# Designing a minibinder against a plant ankyrin repeat

The surface this binder covers is a patch of helices and loops on an ankyrin repeat protein from Cinnamomum micranthum f. kanehirae. A tryptophan, an isoleucine and several leucines lie there among charged residues. The 83-residue binder meets them mainly with its first strand and second helix.

Target sequence: MKDMDERLYEAAIRGDVEKLLDLLNEDALKKADEPFLDRVMRNCIGKDNPLHLGALFGHNEFVREISSRKPEFACQLNSKGLSPLHLAAERGHVLVVKVLLETNADVCFVRDRDGRIPLQLAVIKGRVEVIEELVKAKNITAWLLTDEREPILHFCAKHDQFDALKKLVSLVKDDGFVRLKDNSDNTILHLLSAKKQIKEERRDEEEEEEKEKQEEESLDFIP

Starting binder: MSEDDEDLIMIIFDKPTPKGKIRVDLELVFSKGQLKYVRVNIGGEKKEYKSKEEIIKLLKKAEKHMSKEQKEAVKEVLKQLEK

Co-folded model of the target and the binder:
Amino acid sequence: MKDMDERLYEAAIRGDVEKLLDLLNEDALKKADEPFLDRVMRNCIGKDNPLHLGALFGHNEFVREISSRKPEFACQLNSKGLSPLHLAAERGHVLVVKVLLETNADVCFVRDRDGRIPLQLAVIKGRVEVIEELVKAKNITAWLLTDEREPILHFCAKHDQFDALKKLVSLVKDDGFVRLKDNSDNTILHLLSAKKQIKEERRDEEEEEEKEKQEEESLDFIP
Amino acid sequence: MSEDDEDLIMIIFDKPTPKGKIRVDLELVFSKGQLKYVRVNIGGEKKEYKSKEEIIKLLKKAEKHMSKEQKEAVKEVLKQLEK
């Protein structure tokens, strides 16, 4: 009734390793000219494959089973140019990220259709544990500028991801890293100072307005 | 691949001089995973290196002034160049 592709899709969404193993055993018994996973990979070109779905939903054991048998799935890109690693990194699925890095760490350099590598997606979403794993696997990716020629620390500040910023500084521990400049010749310290100054100005304005309101309310005319 | 697929790495370190130290900005430009050229900025003067031999010499000299973390990043580039 349900074909094997549909059953695999359902297993990937649910992280159902037992169902995956049943499908693989059925395929081995069929002795078809093309192995099942090879056909699935060909049919998923430009779409989410089972590894994308397992990565999106955080199913690290399912991802491990597929990756061990067909590591090539980890390099396929979906319609948005996202690898399974991009999806896991964006969603904060640290255990899936670890499995995918063991499979092929070079995917750390792959850009999606928006030009973002997995580390940059993790920064946008503040996935601090994923950031740590990605930098440990390929520390050079922390030195990559964005398509807008922004250092990664500036990118953190742009997206208000200050925990990610602190983690990256502690991981790299390099004076040159914090001295990198954007196209406006600003270091990260300059940008952080500017953000703090704007916040303090708004706070001061709110306090001044409240004080003036209280003084007006406390001014009683003699009956 | 398009020309828009360039990756850019920027590394900054200090080089000692008789007057103290001078900032060196090292820009590594990759296309399709291959190092295309290196641009160096020292004191506002910029120089571009495209020759494999010149880049290897440059990076090996620069390593002397780099942190451990910068050396690790550059080591992968040197492996690519030296085959």
């Amino acid at each position: 009734m349900k074909d094997m592709d549909e059953r695999l899709y359902e297993a990937a969404i649910r992280g159902d390793v037992e169902k995956l193993l049943d499908l693989l055993n059925e395929d081995a018994l069929k002795k078809a000219d093309e192995p099942f996973l090879d056909r699935v990979m060909r049919n998923c070109i430009g779409k989410d494959n089972p590894l994308h779905l397992g990565a999106l939903f955080g199913h690290n054991e399912f991802v491990r089973e597929i990756s061990s048998r067909k590591p090539e799935f980890a390099c396929q890109l979906n319609s948005k140019g996202l690898s399974p690693l991009h999806l896991a990194a964006e969603r904060g699925h640290v255990l899936v990220v670890k499995v995918l890095l063991e499979t092929n760490a070079d995917v750390c350099f792959v850009r999606d259709r928006d030009g973002r590598i997995p580390l940059q997606l993790a920064v946008i979403k503040g996935r601090v544990e994923v950031i740590e794993e990605l930098v440990k696997a390929k520390n050079i990716t922390a030195w990559l500028l964005t398509d807008e020629r922004e250092p990664i620390l500036h990118f953190c500040a742009k997206h208000d991801q200050f925990d990610a910023l602190k983690k990256l500084v502690s991981l790299v521990k390099d004076d040159g890293f914090v001295r990198l400049k954007d196209n406006s010749d600003n270091t990260i310290l300059h940008l952080l100072s500017a953000k703090k100054q704007i916040k303090e100005e708004r706070r001061d304005e709110e306090e001044e307005e409240e004080k003036e309101k209280q003084e007006e309310e406390s001014l009683d005319f003699i009956p | 691949m398009s020309e828009d697929d360039e990756d850019l790495i920027m590394i900054i370190f200090d080089k000692p001089t008789p007057k103290g130290k001078i900032r060196v900005d090292l820009e590594l430009v990759f296309s399709k995973g291959q190092l295309k050229y290196v641009r160096v900025n020292i004191g506002g003067e910029k120089k571009e290196y495209k020759s494999k031999e010149e880049i290897i010499k440059l990076l090996k000299k620069a390593e002397k002034h780099m942190s451990k973390e910068q050396k690790e990043a550059v080591k992968e580039v040197l492996k690519q160049l030296e085959k």

Nothing here comes from an assay: all structures and effects on binding are a model's predictions. Each round mutates the running best and is compared with it. Residues numbered above 100 belong to the target, and all others named belong to the binder.

## Round 1: D7Y and I11K

On the first strand, Asp7 forms a salt bridge with target Arg111, and Ile11 rests against Trp143. What do tyrosine and lysine do in their places?

Result: The pair is predicted to be very harmful, and the binder cannot be placed reliably. Losing the bridge, putting charge against an aromatic ring, or both may be responsible.

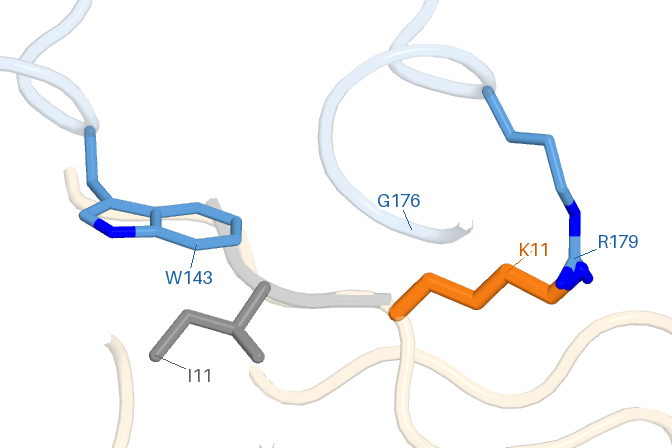
I11K laid onto the earlier pose near Trp143, Gly176 and Arg179, with the old side chain gray, the new one orange and target residues blue. Dashes in these pictures mark polar contacts in a single prediction; a bond that most other predictions lack is treated as absent in the text.

## Round 2: A73I

Ala73, in the second helix, touches target Ile140. How does a larger hydrophobic side chain fare?

Result: A73I is predicted to be helpful and joins the running best. Ile73 reaches Trp143 as well as Ile140, probably filling space that alanine leaves open. Nearby, Glu72 gains a hydrogen bond to Asn139, while Glu76 loses its salt bridge to Lys138.

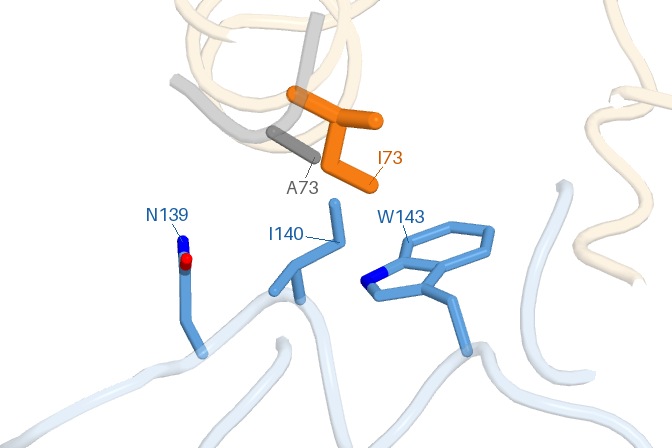
A73I beside target Asn139, Ile140 and Trp143.

## Round 3: E6W and I12R

On the first strand, Glu6 grazes target Arg111, while Ile12 lies against Arg179 and Leu180. What follows from tryptophan and arginine here?

Result: The variant scores far below the running best, with no dependable binding position. Repulsion between Arg12 and Arg179 is plausible, though the tryptophan may also contribute.

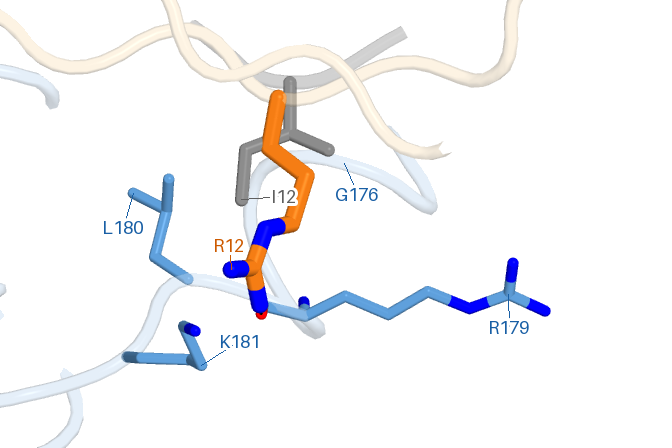
I12R near target Gly176, Arg179, Leu180 and Lys181.

## Round 4: E69I

Glu69, in the second helix, leans on target Val172. Does isoleucine suit this spot?

Result: This design is predicted to bind worse. Ile69 sits against Asn139 and Asp174 instead, polar neighbors that probably suit a hydrocarbon side chain poorly.

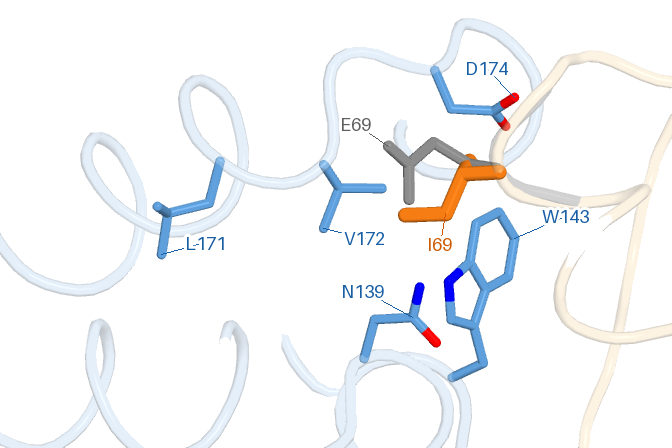
E69I among target Asn139, Val172 and Asp174.

## Round 5: I9V, M10L and E72L

Strand residue Ile9 contacts target Ile140, Trp143 and Leu144, and Met10 contacts Leu180. Helix residue Glu72 hydrogen-bonds to Asn139. What happens when all three change?

Result: Together the mutations are predicted to be very harmful. Val9 and Leu10 keep the same partners, while Leu72 makes no lasting contact. The lost hydrogen bond or subtler packing changes may matter, but the contacts do not explain so large a drop.

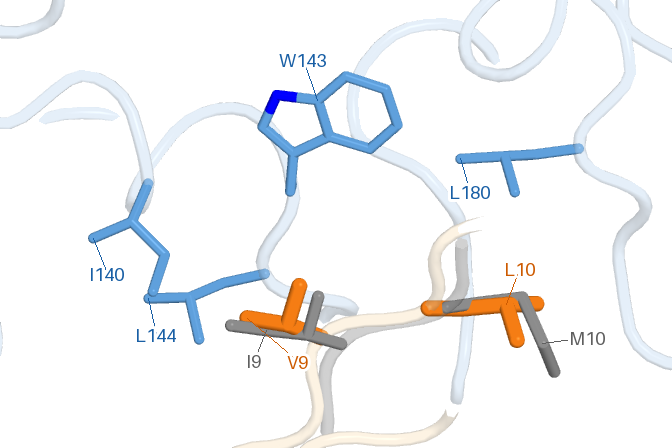
I9V and M10L with target Ile140, Trp143, Leu144 and Leu180.

## Round 6: S67R

Ser67, in a loop, hydrogen-bonds to target Asp174. How does arginine compare beside this acidic residue?

Result: S67R scores far below the running best. The binder shifts, and Arg67 only brushes Asp174, Asp175 and Glu215. Arginine may be too long to reproduce serine's close hydrogen bond.

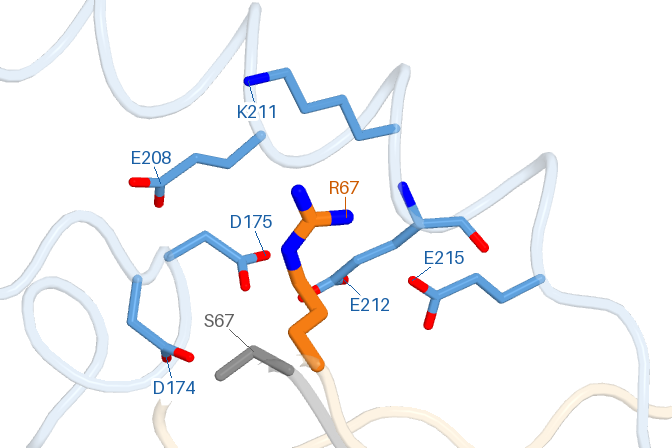
S67R, with the old binder laid onto the new pose, near target Asp174, Asp175 and Glu215.

## Round 7: D4K and I12V

Loop residue Asp4 has no regular target partner, and Ile12 lies against Arg179 and Leu180. What comes of reversing one's charge and trimming the other?

Result: The variant is predicted to bind better and becomes the running best. Lys4 skims a region including Asp114 and Asp147, Val12 adds Gly176 to its contacts, and binder Arg23 gains a hydrogen bond to Arg179's backbone. Either charge attraction or a closer fit could explain the gain.

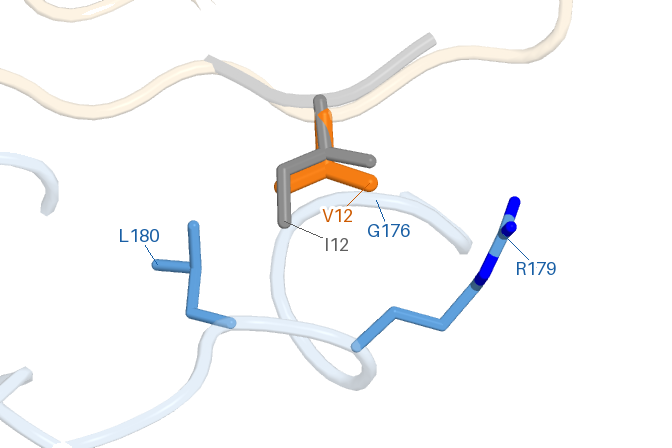
I12V beside target Gly176, Arg179 and Leu180.

## Round 8: K83A

Lys83, at the binder's C-terminus, makes no persistent target contact. Does alanine change anything?

Result: K83A is predicted to be harmless but brings no gain, so it is not kept. Ala83 likewise has no partner, which probably explains the tie.

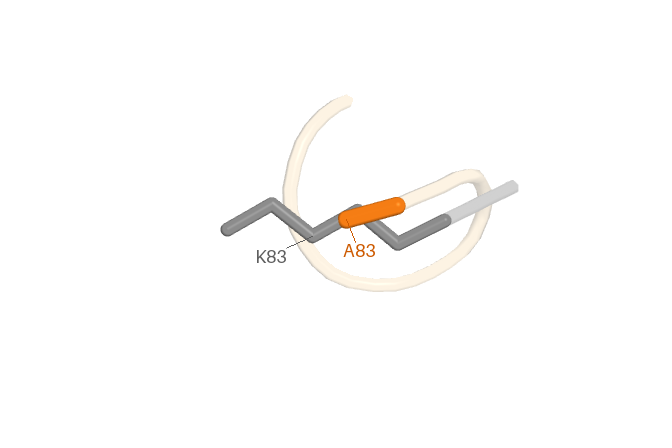
K83A, with no target residue close enough to draw.

## Round 9: L8W, D14H and E27Q

Leu8 pairs its backbone with target Leu145 and touches both Leu145 and Arg149. Asp14 and Glu27, on the first and second strands, form salt bridges with Arg179 and Arg149, respectively. How do their replacements fare?

Result: Predicted binding is far worse. Trp8 keeps leucine's contacts, but His14 merely rests on Arg179, Gln27 disengages, and Met10 loses Leu180. The missing salt bridges are a likely cause, although no mutation is isolated.

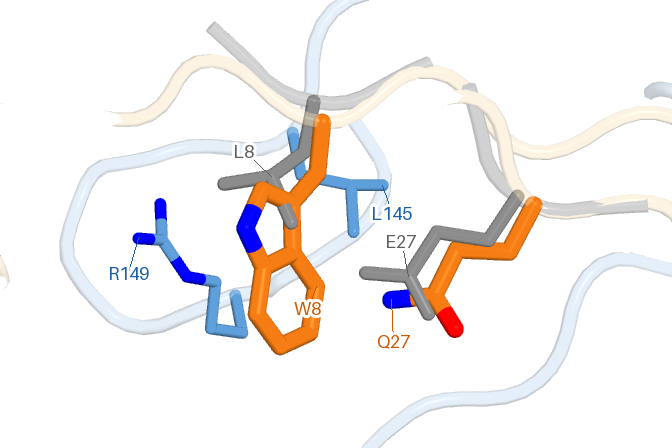
L8W and E27Q near target Leu145 and Arg149.

## Round 10: E69N

In the running best, Glu69 hydrogen-bonds to target Asn139. What does a shorter, neutral amide do?

Result: E69N scores about level with the running best and is set aside. The binder shifts and Asn69 bonds to Val172's backbone, apparently an even trade.

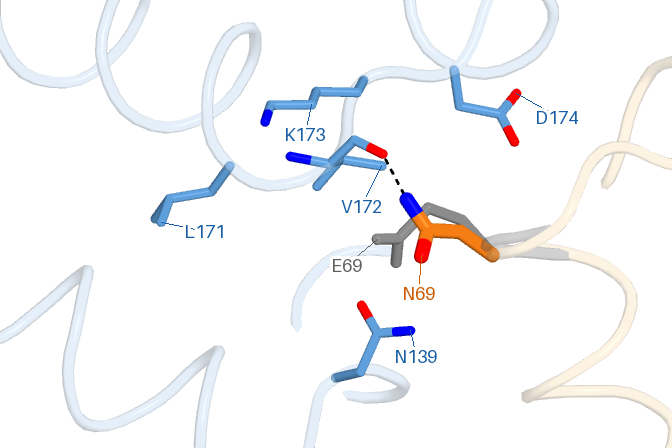
E69N, with the old binder laid onto the new pose, near target Asn139, Val172 and Asp174.

## Round 11: E3K, L8V and I9A

Loop residue Glu3 lacks a stable contact. Leu8 touches target Leu145 and Arg149, and Ile9 touches Ile140, Trp143 and Leu144. What do a charge reversal and two smaller side chains produce?

Result: The trio is predicted to be helpful and is carried forward. Lys3 grazes Asp147, Val8 retains Leu145, and Ala9 retains Ile140 and Trp143. Met10 gains a backbone-to-backbone hydrogen bond with Trp143, and binder Phe30 reaches Ile140. Smaller side chains may let the strand settle closer, though Lys3 could share the credit.

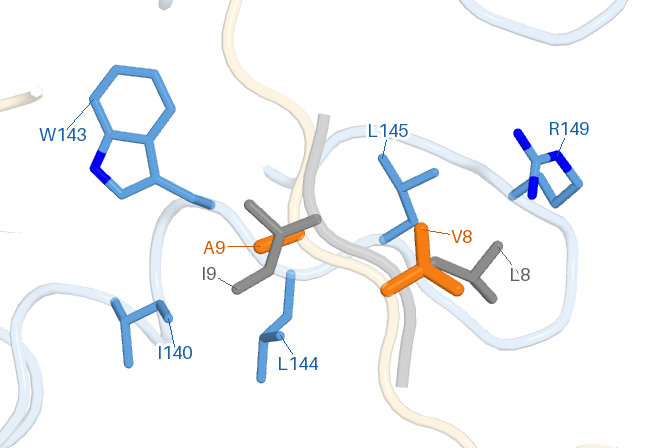
L8V and I9A with target Ile140, Trp143, Leu144 and Leu145.

## Round 12: E72R

Helix residue Glu72 hydrogen-bonds to target Asn139. What if it becomes arginine?

Result: The mutation is predicted to be harmless, and the running best stays unchanged. Arg72 has only glancing contact with Asn139, suggesting that this hydrogen bond is dispensable here.

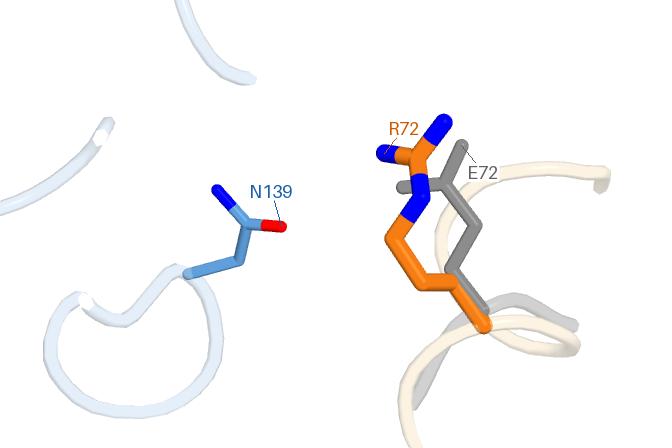
E72R beside target Asn139.

## Round 13: K4E, E6Y and A9W

Lys4 lightly touches target Arg111 and Asp147, Glu6 brushes Arg111, and Ala9 sits against Ile140 and Trp143. How do an acid and two aromatics compare?

Result: They score far below the running best. Glu4 loses contact, while Tyr6 makes a backbone hydrogen bond to Arg111. Trp9 adds Phe109 and Leu144, but Phe30 loses Ile140. The bulky ring may crowd the interface, and the charge reversal may add a cost.

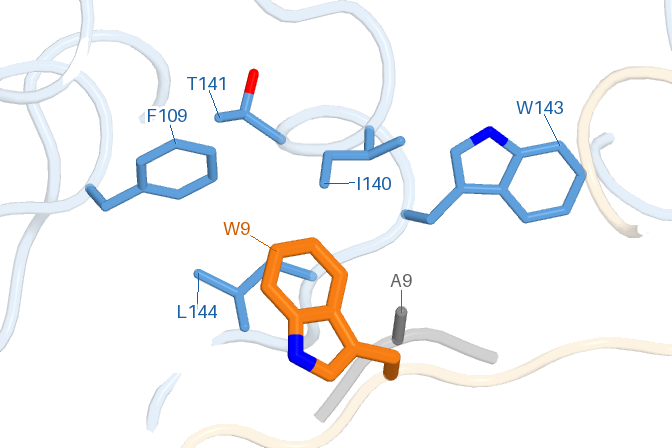
A9W among target Phe109, Ile140, Trp143 and Leu144.

## Round 14: V8L, A9F and E54T

Val8 pairs with target Leu145, Ala9 touches Ile140 and Trp143, and Glu54, in the first helix, has no steady partner. What is the effect of leucine, phenylalanine and threonine?

Result: The variant is predicted to bind worse. Leu8 keeps valine's contacts, and Thr54 stays uninvolved. Phe9 adds Phe109 and Leu144, and Phe30 again loses Ile140. This repetition suggests that a ring at position 9 displaces useful packing, though neither round tests it alone.

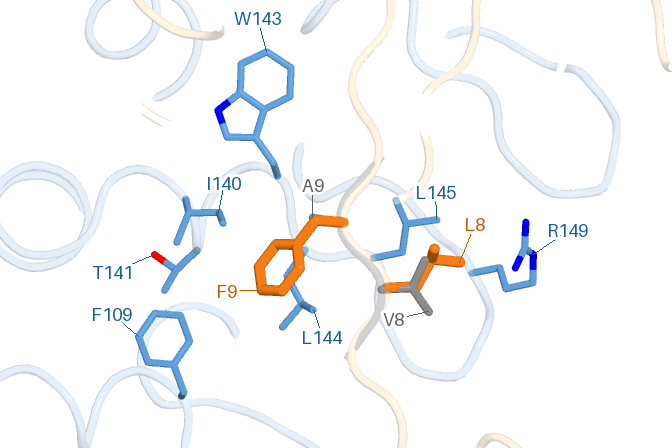
A9F and V8L, with the old binder laid onto the new pose, near target Phe109, Ile140, Trp143 and Leu145.

## Round 15: I11F and E69N

Ile11 now only skims target Trp143 and Leu180, while Glu69 sits near the similarly charged Asp174. How do phenylalanine and asparagine fare together?

Result: The pair scores above the running best and is kept. Phe11 rests against Trp143, and Asn69 hydrogen-bonds to Asn139, Trp143 and Val172's backbone, while Glu72 releases Asn139. Since E69N alone ties in an earlier design, the gain may come from Phe11, from asparagine's changed surroundings, or both.

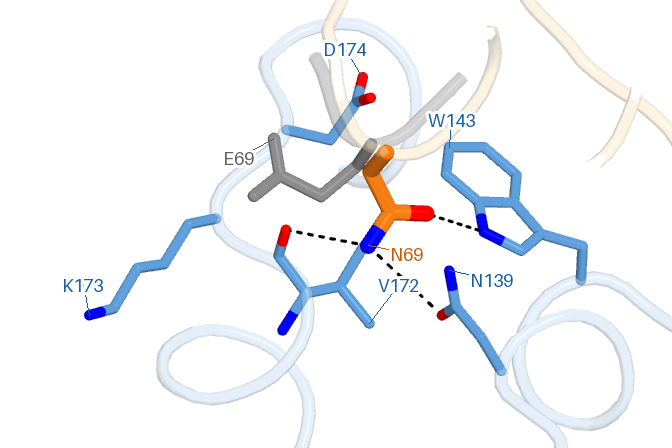
E69N among target Asn139, Trp143, Val172 and Asp174.

## What this target wants from a binder

The overall best carries E3K, D4K, L8V, I9A, I11F, I12V, E69N and A73I. It is predicted to bind far better than the start, with a confidently modelled interface.

Final binder: MSKKDEDVAMFVFDKPTPKGKIRVDLELVFSKGQLKYVRVNIGGEKKEYKSKEEIIKLLKKAEKHMSKNQKEIVKEVLKQLEK

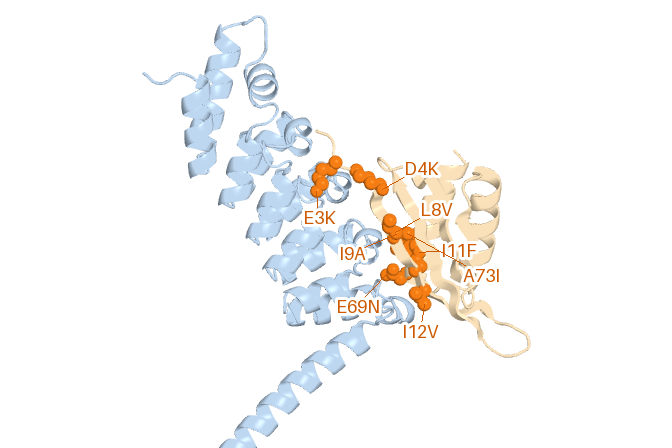
The final complex, with the target pale blue, the binder pale orange and side chains that differ from the start as orange spheres.

The predictions favor a first strand whose backbone pairs with target Leu145 and Trp143, with compact side chains at binder positions 8, 9 and 12. Met10 covers Leu145 and Leu180, while the hydrophobic Phe11, Phe30 and Ile73 together cover Ile140 and Trp143. Of the kept mutations, only A73I shows its benefit alone.

Around this core, the favored design keeps acids at positions 7, 14 and 27, facing Arg111, Arg179 and Arg149. Neutral polar residues at 67, 69 and 70 supply hydrogen bonds around Asn139 and Asp174. Position 83 tolerates alanine, and 72 tolerates arginine.

The predictions disfavor arginine at 67 and isoleucine at 69. Less certainly, because these changes come in combinations, they also disfavor positive charge at 11 or 12, aromatic bulk at 9, and removal of the acids that meet the target's arginines.